The surface that the binder covered was a patch of strands, flanked by loops and a stretch of helix, on the large ribosomal subunit protein uL14m from Protostomia. Lysines stood among nonpolar side chains on the strands, while the helix and one loop offered acidic groups.

The target sequence: MKLTRLRVVDNSTLGKQAMLDGKPPRCIQVYSKTGVGTIGDKVLVAIKGVKKKAVIVGVKGKKPTPMVPRFDSNNIVLIDDNGNPLGSRVLVPIPSVLRGRGEYNKLMSLCSRFV

The starting design, an antibody Fv: VH: EVQLQQSGPELVKPGASVKMSCKASGYNFGFSDMHWVKQKPGQGLEWIGYILASKDMIKYNEKFKGKATLTSDKSSSTAYMELSSLTSEDSAVYYCARDNTLDYWGQGTLVTVSA VL: DIVMTQSPATLSVTPGDRVSLSCRASQSIENMLHWYRQKSHESPRLLIKYASELQSGIPSRFSGSGSGSDFTLSINSVEPEDVGVYYCQNSYILTRTFGSGTKLEIK

The two are predicted to dock like this:
């Protein structure tokens, strides 16, 4: 199942404008073996008429699952072509499972709360 | 600056194998898929496959399954391609190129298969 | 596989000419189409991504248009350094295909 409705949870100019205009990003491709996006996966999105990459940092849960955080939306953080976050701050709590993996270090440095 | 530095040319005999490397710098290696492309002398481009190191995702062009093997080492930011059971049809320049858009290319590795 | 058909195979022009290169996909690929130039003895270089987005560092004389199955790369005023072979490439699904290329020559 692909994530088709996404919420930008960073403070990037592009992300803020898309959310304020009521035109949230649309998922085009999920970089996962199954095509189903999970926490930490890269996605390609269409946003404000361009293609951008993002990292999934929250996936809407349908049922509570023990020991698994439940999110009310499919949350993403926009990244540039080099893998760096576009914004300077992440505005919501981020799953702690991403801590300690080197490829997420830059993203984690923009986060203040973890779940 | 983004750089993809490929290993040097190879002169090999039919039936042998060759393993080439593509060392990346200047970006988050784990978040970018690395593609491999074949170009026979005087001919066009042919996509071999990609590897996304953060998820150990590998996708091959069906034509190259069994011929090419893609691996990577995140700690050294290096992607590898091994070609097996070499024939004269495998004589080509092999490029690595990063990301879905192939926005940066290595300099190419010339493989010459000769009796 | 999606077949990418490029035309013409060779295009001979004079510096300053406006040229258009055609790329046609055998089925709709939306705008998942990219253009590259390969100069003699060099690696290919990305010019246009997603049919119409100009890559950073590429001169504004290059532009791309089209969607679905018909795509065009335009060079507003050809310069001598634009000599080379131009390839289109689809990325609509995870499997990729290139066109056969258009060779651009200066008369």
């Amino acid at each position: 199942m692909k994530l088709t409705r996404l919420r930008v949870v960073d403070n990037s100019t592009l992300g803020k404008q898309a959310m304020l205009d009521g035109k949230p990003p649309r998922c085009i491709q999920v970089y996962s073996k199954t095509g189903v996006g999970t926490i930490g996966d890269k996605v390609l999105v269409a946003i404000k008429g361009v293609k951008k990459k993002a990292v999934i940092v929250g996936v809407k849960g349908k049922k509570p699952t023990p020991m698994v955080p439940r999110f009310d939306s499919n949350n993403i953080v926009l990244i540039d072509d080099n893998g760096n976050p576009l914004g300077s701050r992440v505005l919501v709590p981020i799953p702690s499972v991403l801590r300690g993996r080197g490829e997420y270090n830059k993203l984690m440095s923009l986060c203040s709360r973890f779940v | 600056e983004v750089q993809l530095q490929q290993s040097g040319p190879e002169l090999v005999k039919p039936g042998a194998s060759v393993k080439m490397s593509c060392k990346a710098s200047g970006y988050n290696f784990g978040f970018s898929d690395m593609h491999w492309v074949k170009q026979k002398p005087g001919q066009g481009l042919e996509w071999i496959g990609y590897i996304l190191a953060s998820k150990d995702m590998i996708k091959y062009n069906e034509k190259f399954k069994g011929k090419a093997t893609l691996t990577s080492d995140k700690s050294s930011s290096t992607a590898y391609m091994e070609l097996s059971s070499l024939t004269s049809e495998d004589s080509a320049v092999y490029y690595c190129a990063r990301d879905n858009t192939l926005d940066y290319w290595g300099q190419g590795t010339l493989v010459t298969v000769s009796a | 596989d999606i077949v990418m058909t490029q035309s013409p195979a060779t295009l001979s022009v004079t510096p300053g000419d406006r040229v258009s290169l055609s790329c046609r996909a055998s089925q709709s690929i939306e705008n998942m189409l990219h253009w590259y130039r390969q100069k003699s003895h060099e690696s290919p270089r990305l010019l246009i991504k997603y049919a119409s987005e100009l890559q950073s560092g590429i001169p504004s004389r290059f532009s791309g248009s089209g969607s679905g199955s018909d795509f065009t790369l335009s060079i507003n005023s050809v310069e001598p350094e634009d000599v080379g072979v131009y390839y289109c490439q689809n990325s609509y699904i995870l499997t990729r295909t290139f066109g056969s290329g258009t060779k651009l020559e200066i008369k």

Every structure and binding outcome here was computed rather than measured. Numbering runs sequentially along each chain, not by an antibody scheme. Binder residues are marked VH or VL, and unmarked residues belong to the target. Each variant was made from, and compared with, the best design so far.

VH G26K, F31Y and R98W together seemed to leave predicted affinity far lower. VH F31, in CDR-H1, had rested against V55, E103 and Y104, while VH R98, in CDR-H3, had hydrogen-bonded to N82 and the backbone of D81. VH G26 had only grazed N82. The variant had no reliable pose, so a poorly accommodated tyrosine hydroxyl and the loss of the arginine's bonds were only possible causes.

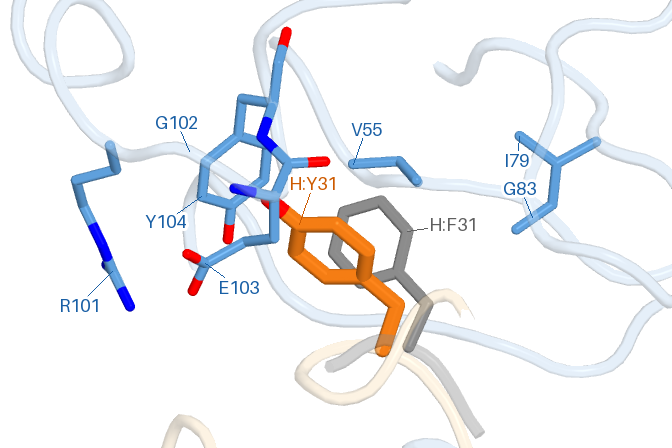
VH F31Y laid onto the earlier pose, with the old side chain gray, the new one orange, and target residues including V55, E103 and Y104 blue. These views use one predicted model apiece and draw its polar contacts as dashes; a bond that most other predictions lack is treated as absent in the text.

In the model, VH F31M with R98K appeared to make the binder much worse at binding. The changes preserved nonpolar character beside V55 and positive charge beside D81, yet no dependable placement emerged. The old contacts did not explain so large a loss.

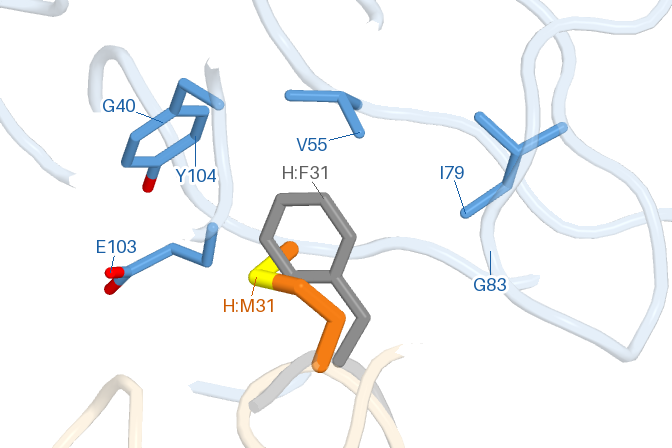
VH F31M on the earlier pose, near target V55, I79 and Y104.

The pair VH K55F and M57Q, in CDR-H2, fell far short of the starting design in predicted binding. VH K55 had formed a salt bridge with D41, and VH M57 had lain along the target loop of Y31, S32 and K33. The new pose was uncertain, but phenylalanine could not supply the charge, and glutamine may have packed less well.

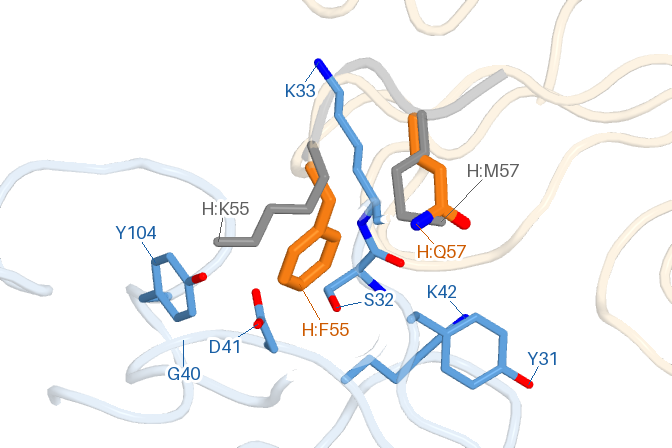
VH K55F and M57Q on the earlier pose, near target Y31, K33 and D41.

With VH F31Y, K55N and R98T, the binder was predicted to bind far more loosely. Two positive side chains that had engaged D41 and the D81 loop became short and neutral, and the ring beside V55 again gained a hydroxyl. Without a trustworthy pose, their effects could not be told apart.

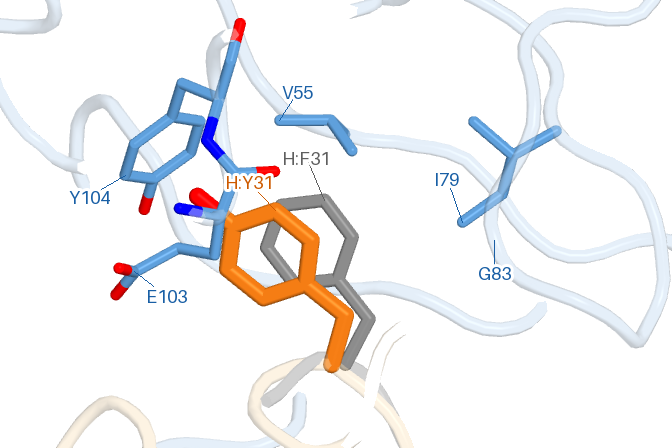
VH F31Y on the earlier pose, among target V55, I79, G83 and Y104.

Had VH F31Y and S54R been adopted with VL N31I, the predicted hold on the target would have been far weaker. VH S54 had only brushed E103, whereas VL N31 had made a hydrogen bond to K51 that an isoleucine side chain could not make. No clear pose formed. The recurring tyrosine was suspect, although it had never been tested alone.

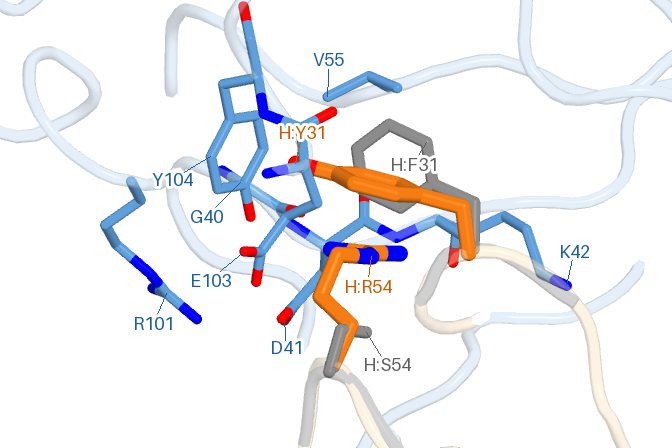
VH F31Y and S54R on the earlier pose, near target V55, R101 and E103.

It seemed that VH N28G, S32I and S54K left computed affinity much lower. VH N28 had linked two parts of the target, bonding to the backbones of N82 and E103, while both serines had made only marginal contact. Glycine may have loosened CDR-H1, but the new geometry was too uncertain to tell.

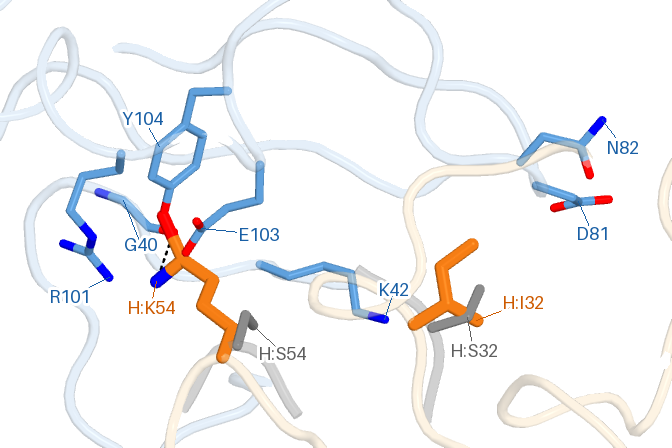
VH S54K and S32I, with target K42, D81, R101 and E103.

As modelled, VH N28D, S32Y and D99Y made a far poorer binder. VH D99 had paired with K53, a salt bridge that tyrosine could not keep. The complex was unresolved, although an acid at VH 28 might also have repelled E103, and a ring at VH 32 might have crowded the D81 loop.

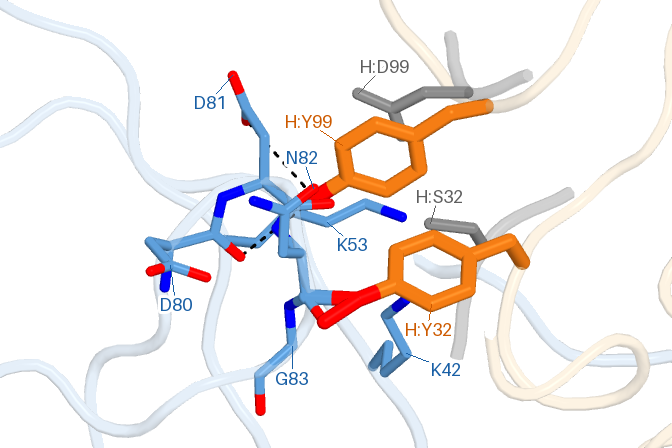
VH D99Y and S32Y, with target K42, K53 and D81.

The combination of VH S32L and VL M32F outperformed the starting design in predicted binding. Where the serine had scarcely reached the target, leucine packed against K53 and N82. The methionine had skimmed L44 and K51, and phenylalanine now met I28. VH N28 also gained a hydrogen bond to the backbone of G83. Fuller nonpolar packing was the likely benefit, and both changes were carried forward.

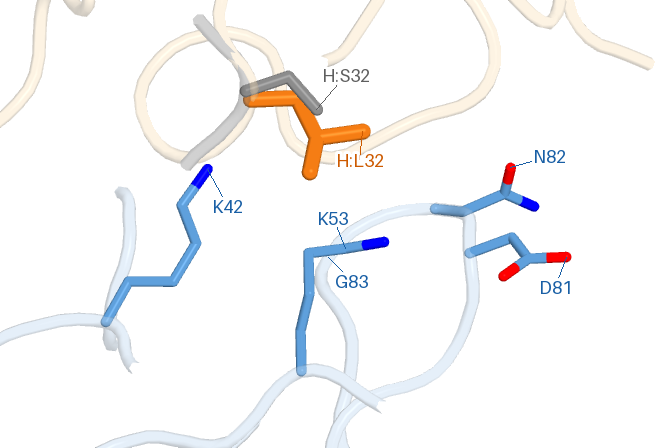
VH S32L, with target K53, N82 and G83.

As for VH K55Q with VL Y50F, the predicted binding was much looser. Glutamine removed the charge that had paired with D41. VL Y50, in CDR-L2, had covered L44 and K51, and phenylalanine kept its ring but not its hydroxyl. No pose was secure, though a cost from losing the salt bridge fitted the earlier variants at VH 55.

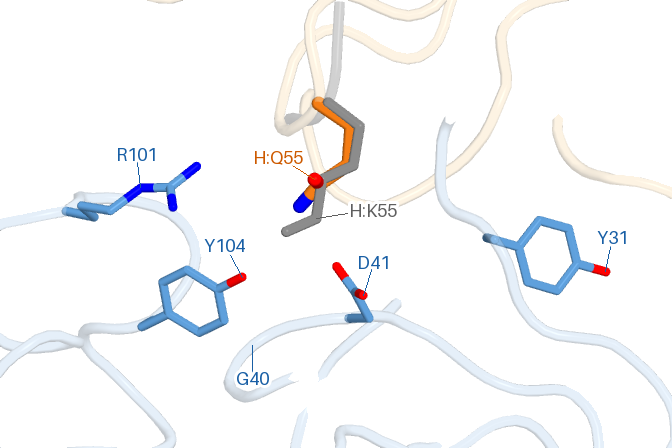
VH K55Q on the earlier pose, near target D41 and R101.

Adopting VH R98T and VL N31R would have greatly weakened the expected hold on the target. Threonine was probably too short to reproduce the arginine's bonds to D81 and N82, and VL R31 put a positive charge where asparagine had bonded to K51. Both explanations remained conjecture, since the binder could not be placed reliably.

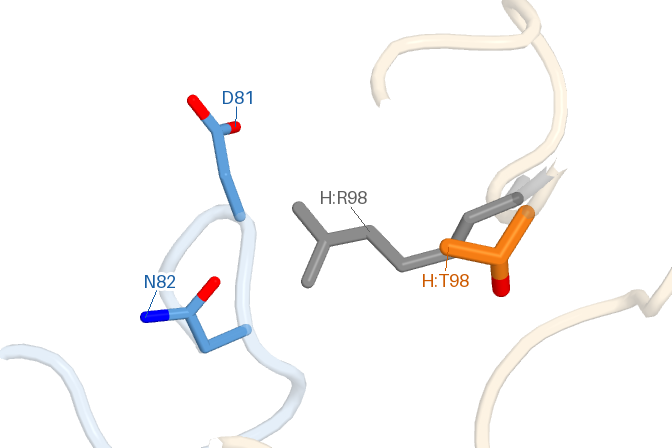
VH R98T on the earlier pose, beside target D81 and N82.

VH L52D and N100D with VL N31D appeared to raise predicted affinity. Each new aspartate found a lysine on the target's strands. VH D52 formed a salt bridge with K42, which leucine had hardly touched. VH D100 paired with K53 and hydrogen-bonded to target Y31, where asparagine had made only glancing contact. VL D31 turned a hydrogen bond with K51 into a salt bridge. Matching charges plausibly outweighed the lost packing of VH L32 on K53, and all three changes were kept.

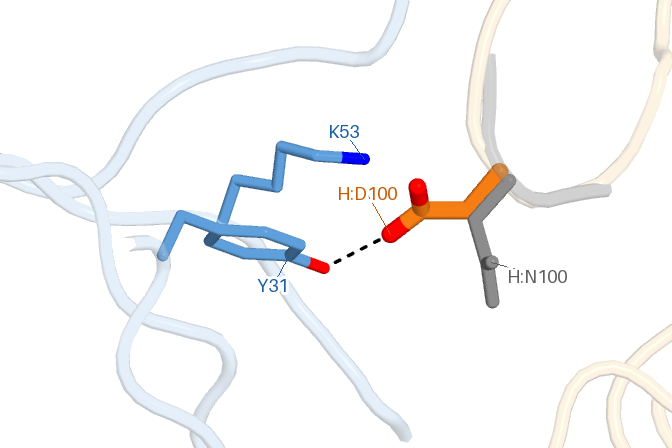
VH N100D, with target Y31 and K53.

In the model, VH G30A and M57L with VL D31N left the binder far worse at binding. VH 30 still just reached E103, and VH 57 still lay against K33. The visible losses were the salt bridge from VL 31 to K51 and the bond from VH N28 to the backbone of E103, either of which could have contributed.

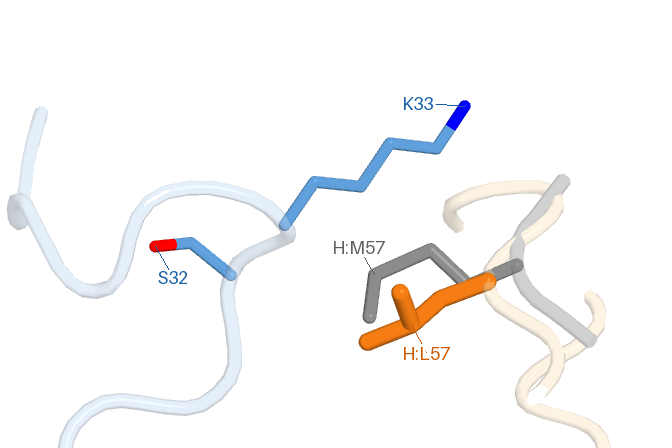
VH M57L, beside target S32 and K33.

The set VH R98K, VL Y92K and VL T95P surpassed the best design so far in computed binding and was carried forward. Lysine kept the bond to the backbone of D81 but lost the one to N82, and neither CDR-L3 position touched the target steadily, before or after. The contacts did not account for the gain. VH R98K had earlier been part of a losing pair, so its companions or its background evidently mattered.

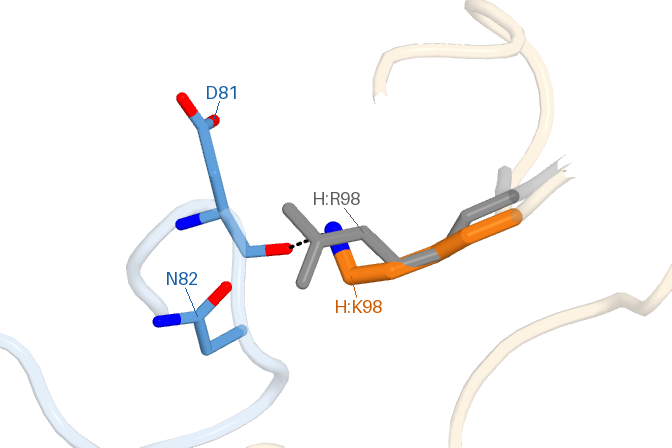
VH R98K, beside target D81 and N82.

With VH Y27L and D100Y and VL Y50F, binding was predicted to be far looser. VH Y27 had leaned on N82, VH D100 had engaged target Y31 and K53, and VL Y50 had covered L44 and K51. No convincing pose remained. Losing the aspartate's charge was a plausible cause, although VL Y50F had also appeared in an earlier setback.

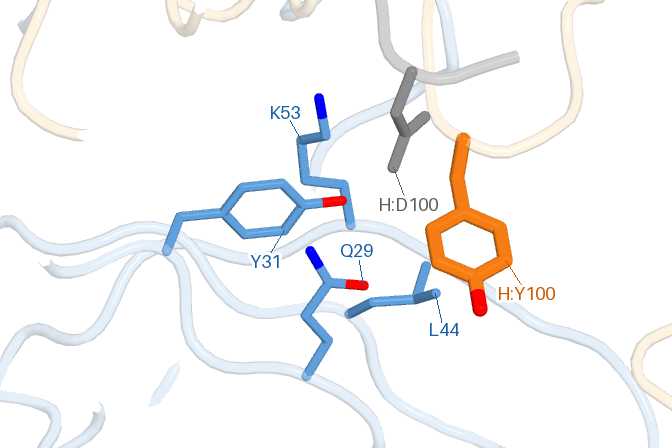
VH D100Y, with target Q29, Y31, L44 and K53.

Had VH L32S and K98R been adopted with VL F32Y, the modelled grip would have been weaker. Arginine regained its bond to N82, but serine gave up the leucine's packing on N82 and G83. VL F32 had by then settled against I28, L44 and K51, which tyrosine merely skimmed. The salt bridge from VH D33 to K42 also vanished. One restored hydrogen bond apparently could not repay these losses.

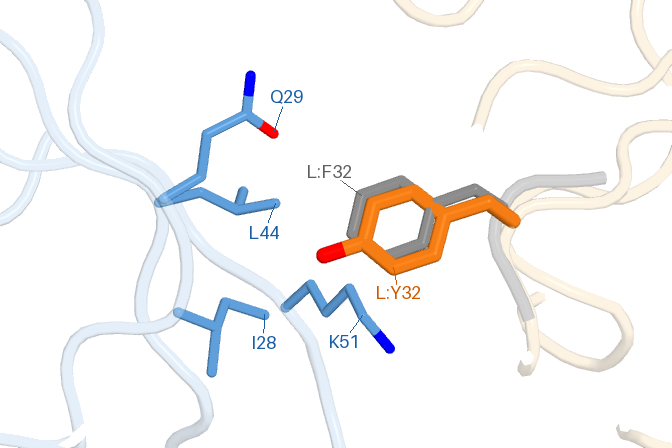
VL F32Y, with target I28, Q29, L44 and K51.

VH F31M and D33E with VL Q55Y seemed to leave predicted affinity higher, and all three were retained. Methionine kept the backbone bond to K42 and most of the ring's packing, losing only I79. VH E33 lacked the aspartate's salt bridge to K42, and VL 55 stayed at the fringe of D81. VH K98 gained a bond to N82, but the contacts explained the improvement poorly. VH M31 and K98, unfavorable together in the starting design, now coexisted in a better one.

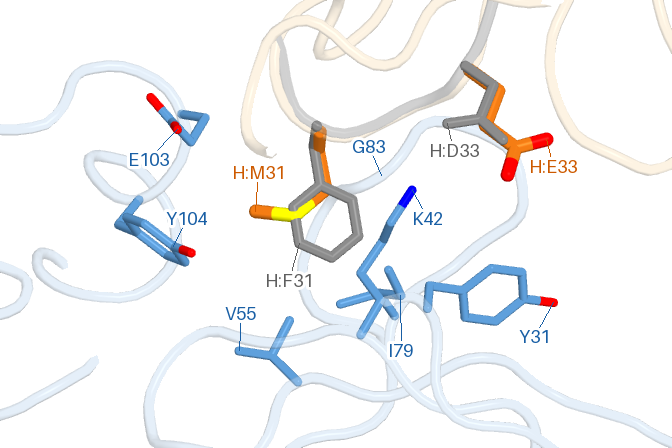
VH F31M and D33E, with target K42, V55, I79 and Y104.

As modelled, VH N28S and G30K with VL F32R made the binder worse at binding. Serine kept the backbone bond to N82 but lost the asparagine's bonds to G83 and E103. VH K30 gained packing on E103, while VH M31 lost its contacts with V55 and G83. VL R32 exchanged the ring's packing on I28, L44 and K51 for a hydrogen bond to Q29. The new contacts seemed worth less than the old.

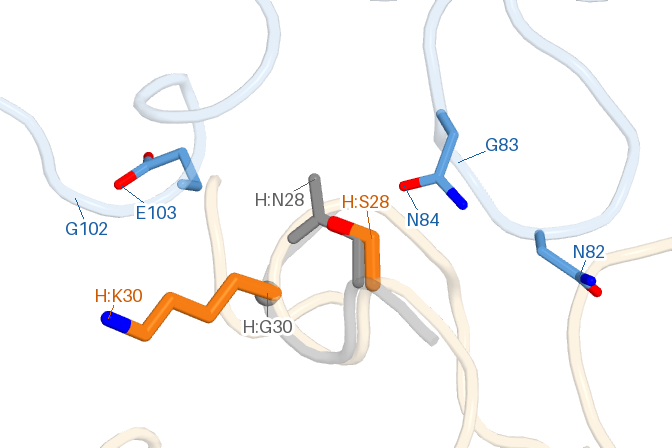
VH N28S and G30K, with target N82, G83 and E103.

The set VH L32K, VH D100E and VL Y55I fell far below the best design so far in predicted binding. A charge replaced the leucine lying on N82 and G83, and a longer acid replaced the aspartate that met target Y31 and K53. VL Y55 had hardly reached D81. The pose was indeterminate, but lost nonpolar packing or a misplaced carboxylate could have been responsible.

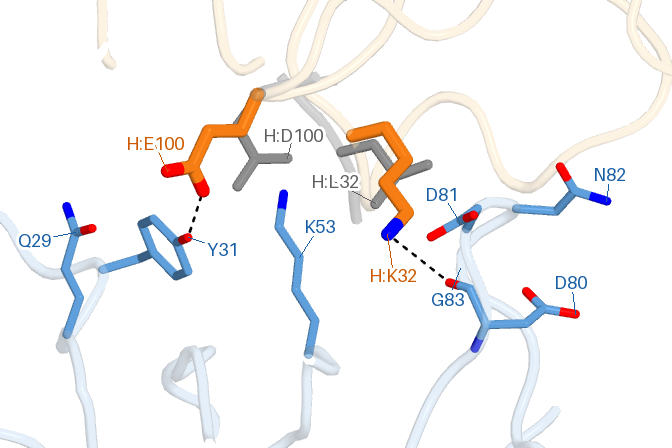
VH L32K and D100E, with target Y31, K53, N82 and G83.

The best design overall carried VH F31M, S32L, D33E, L52D, R98K and N100D, with VL N31D, M32F, Q55Y, Y92K and T95P. It was predicted to bind far better than the starting design, and its interface was modelled with confidence.

Its sequence: VH: EVQLQQSGPELVKPGASVKMSCKASGYNFGMLEMHWVKQKPGQGLEWIGYIDASKDMIKYNEKFKGKATLTSDKSSSTAYMELSSLTSEDSAVYYCAKDDTLDYWGQGTLVTVSA VL: DIVMTQSPATLSVTPGDRVSLSCRASQSIEDFLHWYRQKSHESPRLLIKYASELYSGIPSRFSGSGSGSDFTLSINSVEPEDVGVYYCQNSKILPRTFGSGTKLEIK

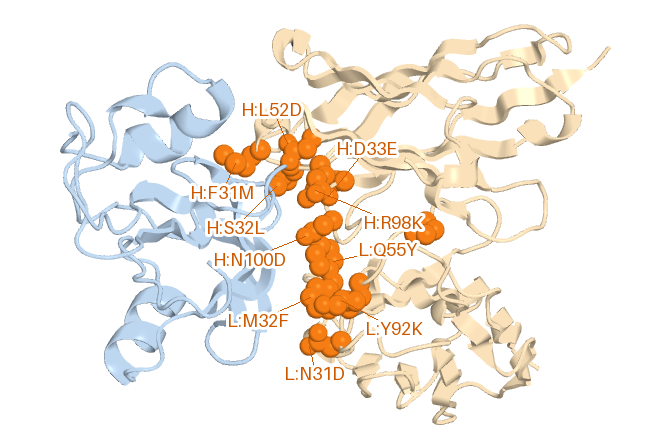
The final complex, with the target pale blue, the binder pale orange, and side chains that differ from the start as orange spheres.

The predictions favored a binder that answered the target's lysines with aspartates: VH 52 for K42, VH 99 and 100 for K53, and VL 31 for K51. They favored lysines opposite its acids, with VH K55 at D41, VH K74 at E103 and VL K49 at D81, and a long basic side chain at VH 98 to bond with the D81 loop. Nonpolar packing came from methionine or phenylalanine at VH 31 against V55 and Y104, leucine at VH 32 against N82 and G83, and VL F32 and Y50 over L44 and K51. Asparagine at VH 28 tied CDR-H1 to the target's backbone.

Because the changes came in groups, no single one was proven responsible for an outcome. With that limit, the predictions argued against tyrosine at VH 31, phenylalanine at VL 50, replacing VH N28, removing the charge at VH 55, 98, 99 or 100 or at VL 31, and putting more polar side chains in place of VH L32 or VL F32.